The binder covers a largely helical surface of holo-[acyl-carrier-protein] synthase from Leptospira interrogans serogroup Icterohaemorrhagiae serovar copenhageni, along with a neighbouring strand and loop. It is a nanobody, numbered sequentially along its chain. All structures and binding outcomes here are computed, not measured.

Target sequence: MKISVGNDIVENSRIRDLLEKHGDRFLKRVFSESEREYCSNRKDPIPHLSGRFCVKEAFIKAIEPGDHVILDMREIELFGKEFGKKELVLHGKSKELFLTKGYSGCSVSISHAENYSTAVVVLYKE

Starting nanobody, the initial running best: QVQLQESGGGLVQAGGSLRLSCAASGTDIWLDYMGWYRQAPGKEREFVAAIYFEFFENYADSVKGRFTISRDNAKNTVYLQMNSLKPEDTAVYYCAVYEYTDGDIEPIVYWGQGTQVTVSS

In silico complex, binder last:
Amino acid sequence: MKISVGNDIVENSRIRDLLEKHGDRFLKRVFSESEREYCSNRKDPIPHLSGRFCVKEAFIKAIEPGDHVILDMREIELFGKEFGKKELVLHGKSKELFLTKGYSGCSVSISHAENYSTAVVVLYKE
Amino acid sequence: QVQLQESGGGLVQAGGSLRLSCAASGTDIWLDYMGWYRQAPGKEREFVAAIYFEFFENYADSVKGRFTISRDNAKNTVYLQMNSLKPEDTAVYYCAVYEYTDGDIEPIVYWGQGTQVTVSS
Repeated sequence: MKISVGNDIVENSRIRDLLEKHGDRFLKRVFSESEREYCSNRKDPIPHLSGRFCVKEAFIKAIEPGDHVILDMREIELFGKEFGKKELVLHGKSKELFLTKGYSGCSVSISHAENYSTAVVVLYKE
Repeated sequence: QVQLQESGGGLVQAGGSLRLSCAASGTDIWLDYMGWYRQAPGKEREFVAAIYFEFFENYADSVKGRFTISRDNAKNTVYLQMNSLKPEDTAVYYCAVYEYTDGDIEPIVYWGQGTQVTVSS
């Protein structure tokens, strides 16, 4: 089995700053409609947005897109119910690249602290 | 309105170094793809390097290991550090921003005016 790993860490305040500066442009550029709806229903959406941002960056690091390939972060979606395991769901070019590179699965883990969010994405193939 | 201003070009001997800057206004370079392209006389404009979001950097094969793209979010500026320069690197270097609007699948591309880099033998 071969694996590729990506990880990311971000200060929650950086996400807060982007949301303050750009509002809906930031949200709609980075997050799927489902992700935006989930986060908007939280008392404090920032750690949840930050965690999802980290997932997207971690995936892009793990998949290693080639030169001139820009992936749409909205295609790299964290999906799941309020309580329970979250799963990475891929769409569009991100899904095509995952399959073309021969990956058979992926796993994701997220952690939040007061000031930081982090994520790890593991891609694997037989 | 997005505006881009390049600086830092000039004449340098082979093996030397230059650092290009691209100052952006009207957009947040952290959200958008920002890249460097170059065009030598009589040739098509070609990709050199790009940066987007927090950590993603792409390089053309011809410059890997010699050029480094970076940014300064406080100054809304992207840099291209060019080391071990070769006569083949002689070109006008352009900064570009690919701005994605809500729901669009194709970006609007903004270009700077370019800065000349000349590498002598």

The first variant combines F53N, F55Q and Y59K in CDR2 with Y100K in CDR3. Binder F53 rests on target F53 and M73, and Y100 on target R29, while the other two graze the surface. Think of this set as a predicted downgrade to binding. The variant cannot be placed reliably, so its contacts are unknown; losing so much aromatic surface may be responsible.

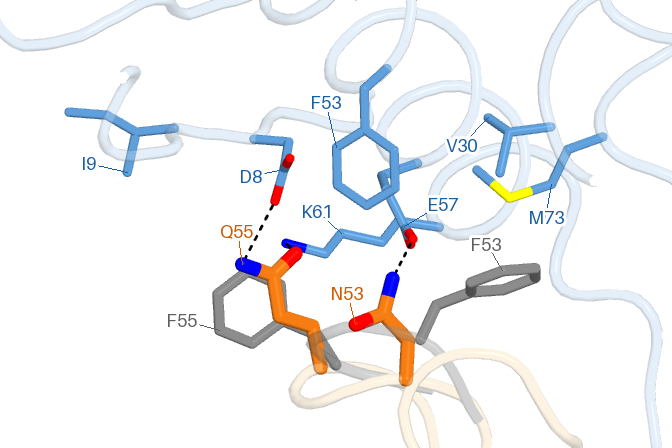
F53N and F55Q near target F53, E57 and M73, with old side chains gray, new ones orange and target residues blue. The close-ups each come from a single predicted structure, whose polar contacts are dashed; the text counts only contacts that most of the models share.

The F53M, E54L, Y100F variant revisits two of those positions and replaces E54, which pairs with target R14. It is predicted to be the stronger binder and becomes the running best. M53 adds contacts with target E57 and I60, L54 lies against target R14 and F53, and F100 reaches target I70 and D72. Broader nonpolar packing plausibly outweighs the lost salt bridge.

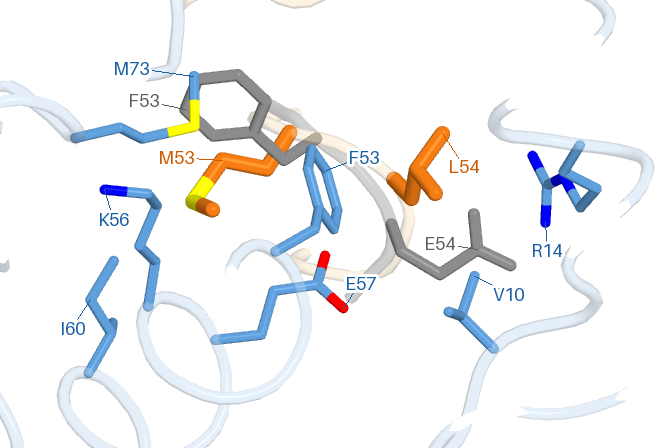
F53M and E54L near target R14, F53, I60 and M73.

L31F replaces a CDR1 leucine touching target F26 and F53, and L54M replaces the newly installed leucine. Predicted binding deteriorates. F31 spreads across target H22, R25, F26 and R29, and M54 reaches target L18, but binder D28 loses its salt bridge to target R25. The larger ring may disturb how CDR1 sits.

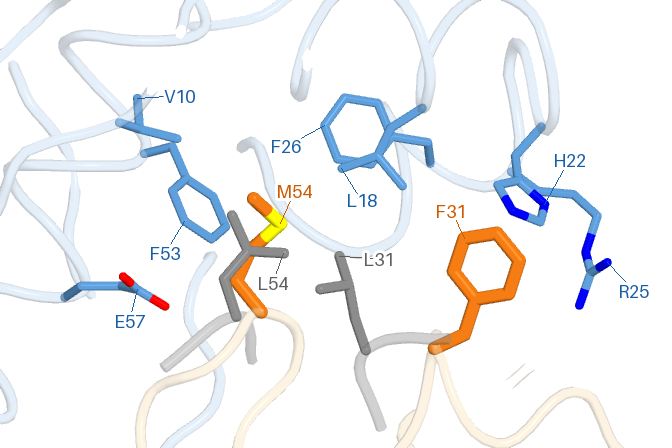
L31F and L54M near target L18, H22, R25 and F26.

D104P and I105G alter CDR3 residues with no stable hold on the target. Think of them as a predicted upgrade, and both are kept. Neither new residue makes a lasting contact, but binder D102 gains a backbone hydrogen bond to target R74. Rigid proline beside flexible glycine may reshape the loop favorably.

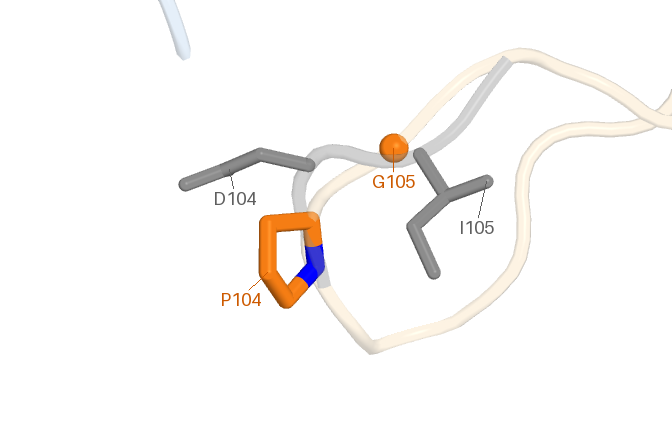
D104P and I105G, with no target residue close enough to draw.

The next variant pairs F56R with D102E. Binder F56 lies against target E57, I60 and K61, and D102 holds that backbone bond. The variant is modelled as the weaker binder. E102 keeps the bond and R56 pairs with target E57, but the ring's packing disappears, as do binder contacts with target D67 and H68. Here the salt bridge seems insufficient compensation.

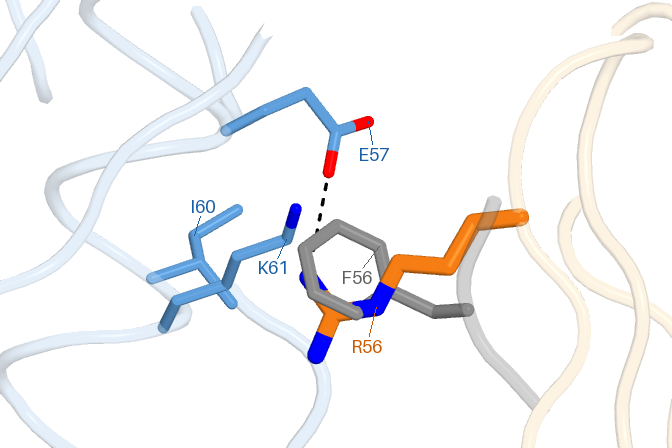
F56R near target E57, I60 and K61.

D28G and W30F both fall in CDR1, where D28 touches target H22 and pairs with R25, and W30 covers target L18, H22 and F26. Predicted binding deteriorates sharply. G28 makes no lasting contact and F30 reaches only target H22. Losing the charge pair and packing together probably loosens the loop's grip.

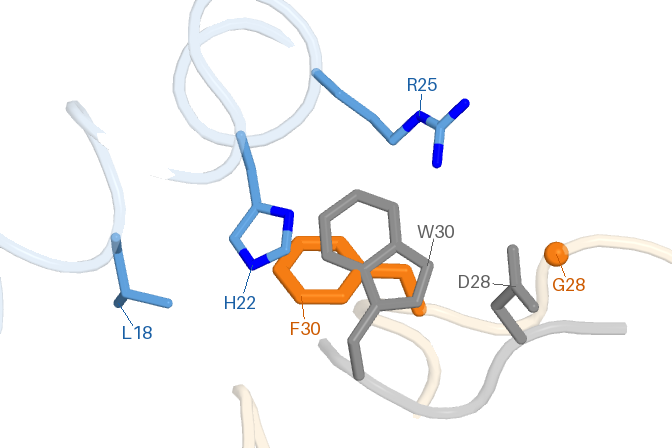
W30F and D28G near target L18, H22 and R25, with the old binder laid onto the new pose.

D28E comes with Y33V, Y52F and D102E. Binder D28 and D102 begin as just described, while Y33 and Y52 hydrogen-bond to the backbone of target D67 and L71, respectively. Think of the combination as a large predicted downgrade. E28 keeps the salt bridge but leaves target H22, and E102 adds a pairing with target K28. V33 and F52 touch target I70, but their missing hydroxyls forfeit both hydrogen bonds, a possible cause.

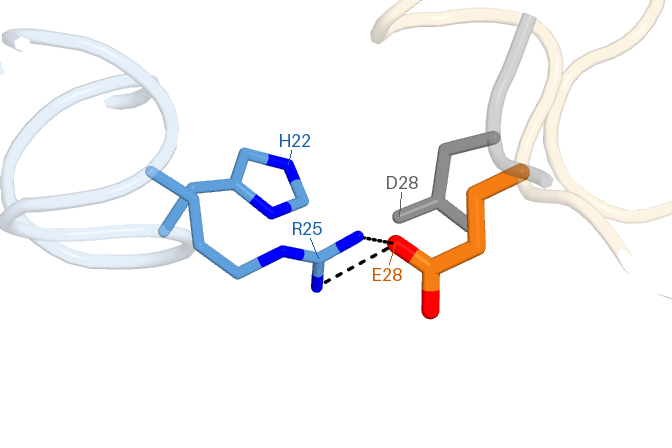
D28E near target H22 and R25.

In the M34T, M53I, F55D variant, binder M34 has no regular contact, M53 touches target F53, E57, I60 and M73, and F55 lies on target D8, R14 and E57. It is predicted to be the weaker binder. I53 retains only target F53, and D55 merely brushes target R14. Branched isoleucine may lack methionine's reach, and the aspartate forms no compensating salt bridge.

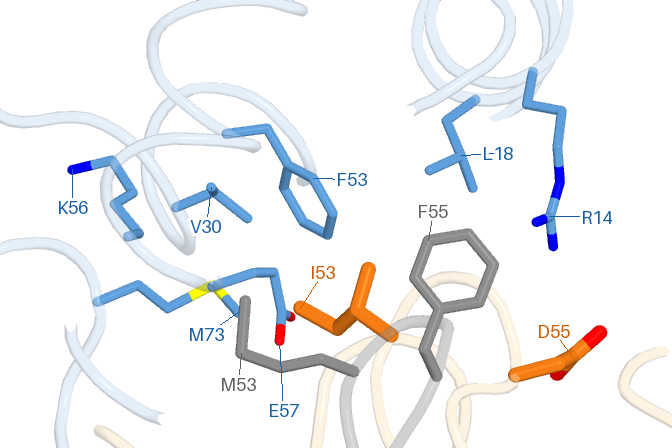
M53I and F55D near target R14, F53, E57 and M73.

W30V, Y52R, F55D and F56R remove aromatics that meet, in turn, the target's H22 region, L71 backbone, D8 and R14, and E57, I60 and K61. Predicted binding improves, giving a new running best. The pose shifts, and binder V30 touches only target H22. R52 pairs with target E57, D55 with target R14, and R56 with target D8 while hydrogen-bonding to the I9 backbone. F55D and F56R each appeared in a weaker variant, so their value probably depends on this shared charge network and new pose.

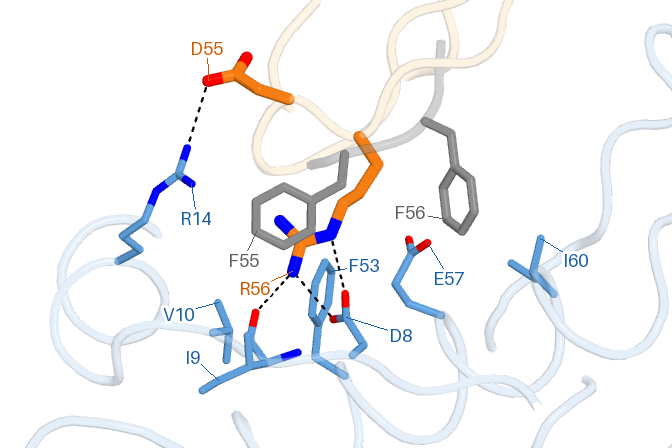
F56R and F55D near target D8, I9, R14 and E57.

D55V and R56N alter that network, accompanied by Y98W, on target I70, and G103L, at the edge of target R74. Think of these as a predicted downgrade. V55 only skims target R14, and N56 hydrogen-bonds to target E57 instead of reaching D8 and I9. W98 and L103 add little, so the lost charge pairs are the likely cost.

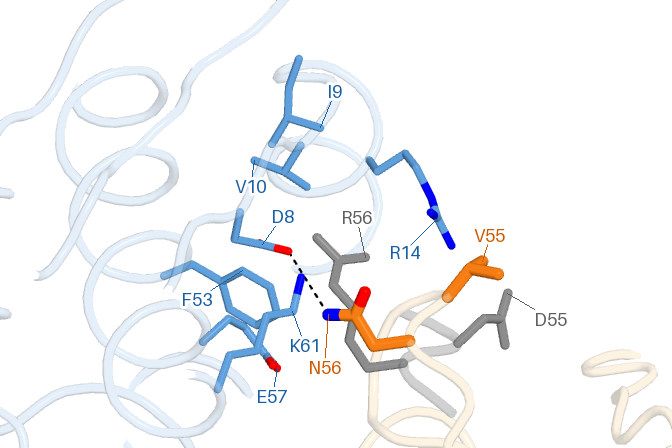
R56N and D55V near target D8, I9, R14 and E57.

The D32Q, L54A, D55F, T101S variant follows. Binder D32 grazes target R29, L54 touches target R14, L18 and F53, D55 pairs with target R14, and T101 has a backbone bond to target R74. It is computed to be the weaker binder. Q32 and S101 behave like their predecessors, and F55 trades the salt bridge for packing. A54 reaches only target F53, probably leaving the hydrophobic patch underfilled.

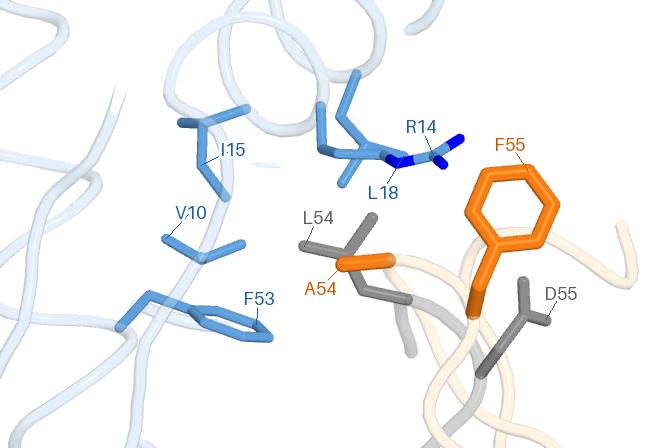
L54A and D55F near target R14, L18 and F53.

V30I, D55E and R56N change the residues facing target H22, R14, and D8 and I9, respectively. Binding probably deteriorates in the model. I30 moves to target L18, E55 barely reaches target R14, and N56 rests on target E57. Keeping the negative charge does not preserve its pairing, and asparagine again seems a poor substitute for arginine.

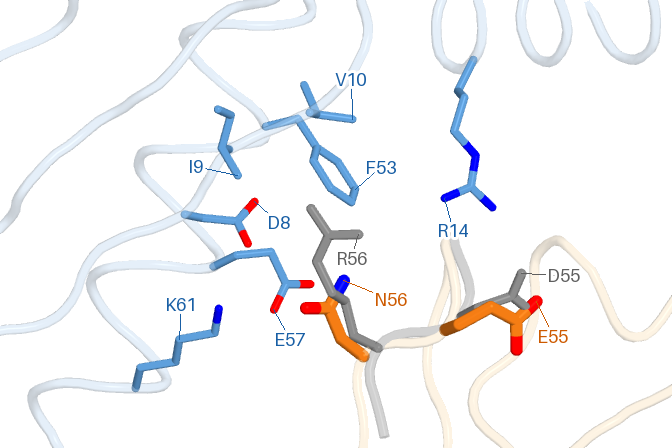
R56N and D55E near target D8, R14 and E57.

L54M and R56P replace the leucine on target L18 and F53 and the arginine bound to target D8. Think of the pair as a predicted downgrade. M54 keeps the leucine's contacts and adds target I15, whereas P56 makes no lasting contact, pointing to the lost arginine as the likelier cause.

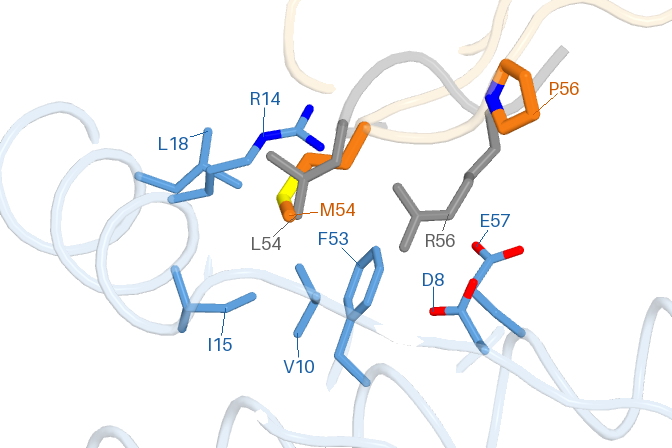
L54M and R56P near target D8, I15, L18 and F53.

The Y33I, T101Y, E106Y variant changes residues that respectively contact target I70 and L71, bond to target R74, and pair with target K93. It is predicted to be neither clearly stronger nor weaker, and is not kept. I33 just grazes target I70, Y101 retains the backbone bond, and Y106 lies against target K93. These contacts may be dispensable, or the effects may cancel.

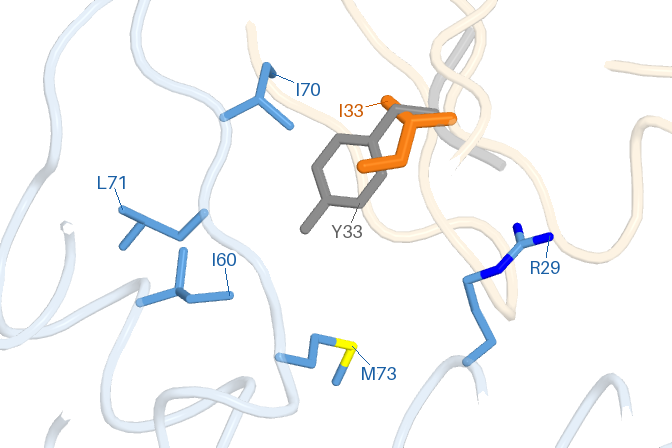
Y33I near target I70 and L71.

V30Y and F100E replace the valine on target H22 and the ring on target R29, I70 and D72. Predicted binding deteriorates greatly. Y30 still touches target H22. E100 pairs with target R74 but leaves I70 and sits near the like-charged D72, so repulsion and lost packing plausibly contribute.

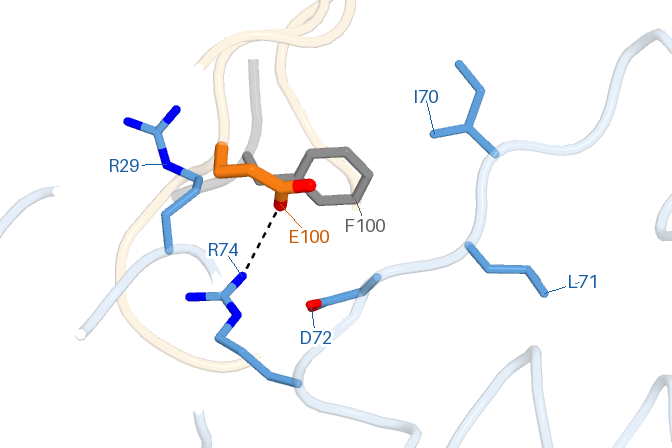
F100E near target R29, I70, D72 and R74.

D32Q and G103E alter residues that only brush target R29 and R74. Think of them as a predicted upgrade, and both are carried forward. The new side chains remain peripheral. Elsewhere, binder Y37 gains target H68 and L54 gains a backbone bond to target R14, while D55 loses its salt bridge. The contacts do not clearly explain the improvement.

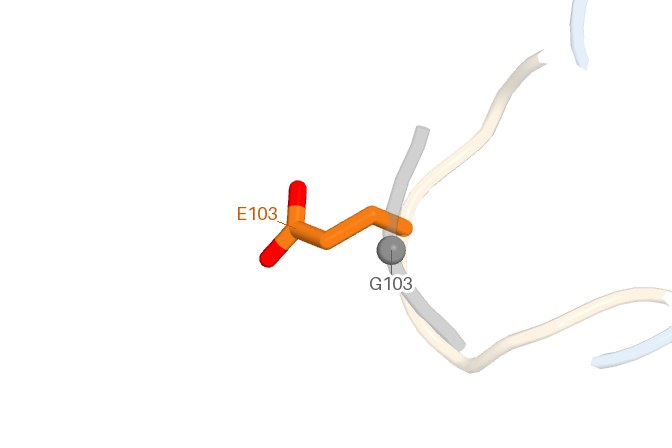
G103E, with no target residue close enough to draw.

This variant is the overall best, predicted to bind far better than the start, with a confidently modelled interface. It carries W30V, D32Q, Y52R, F53M, E54L, F55D, F56R, Y100F, G103E, D104P and I105G.

Final sequence: QVQLQESGGGLVQAGGSLRLSCAASGTDIVLQYMGWYRQAPGKEREFVAAIRMLDRENYADSVKGRFTISRDNAKNTVYLQMNSLKPEDTAVYYCAVYEFTDEPGEPIVYWGQGTQVTVSS

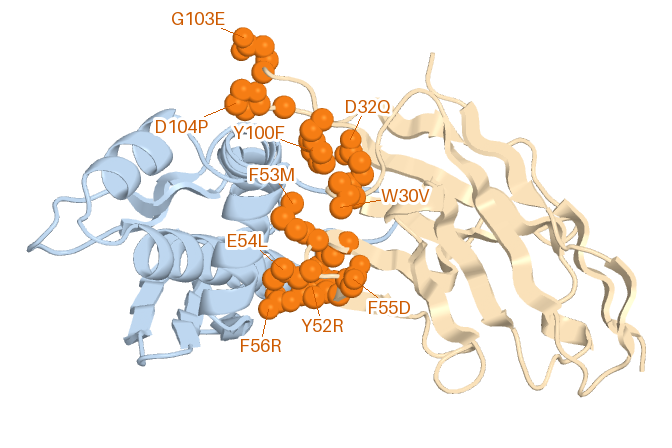
The final complex, with the target pale blue, the binder pale orange and side chains differing from the start as orange spheres.

Because replacements came in groups, individual preferences remain inferences. The predictions favor a nonpolar CDR2 core, with methionine at binder position 53 against target L18, F26 and V30, and leucine at 54 against target R14, L18 and F53. Beside it they favor arginines at binder 52 and 56, introduced together with D55, to engage target E57 and D8. In CDR1 they favor aspartate at 28 for target R25, with compact V30 and L31 on target H22. In CDR3 they favor phenylalanine at 100 over target R29 and I70 to D72, and a loop containing P104 and G105 that makes backbone bonds to target D72 and R74. The changes to avoid, on these predictions, are shrinking binder 53 or 54, replacing D28, removing R56 once its network has formed, and placing a charge at 100.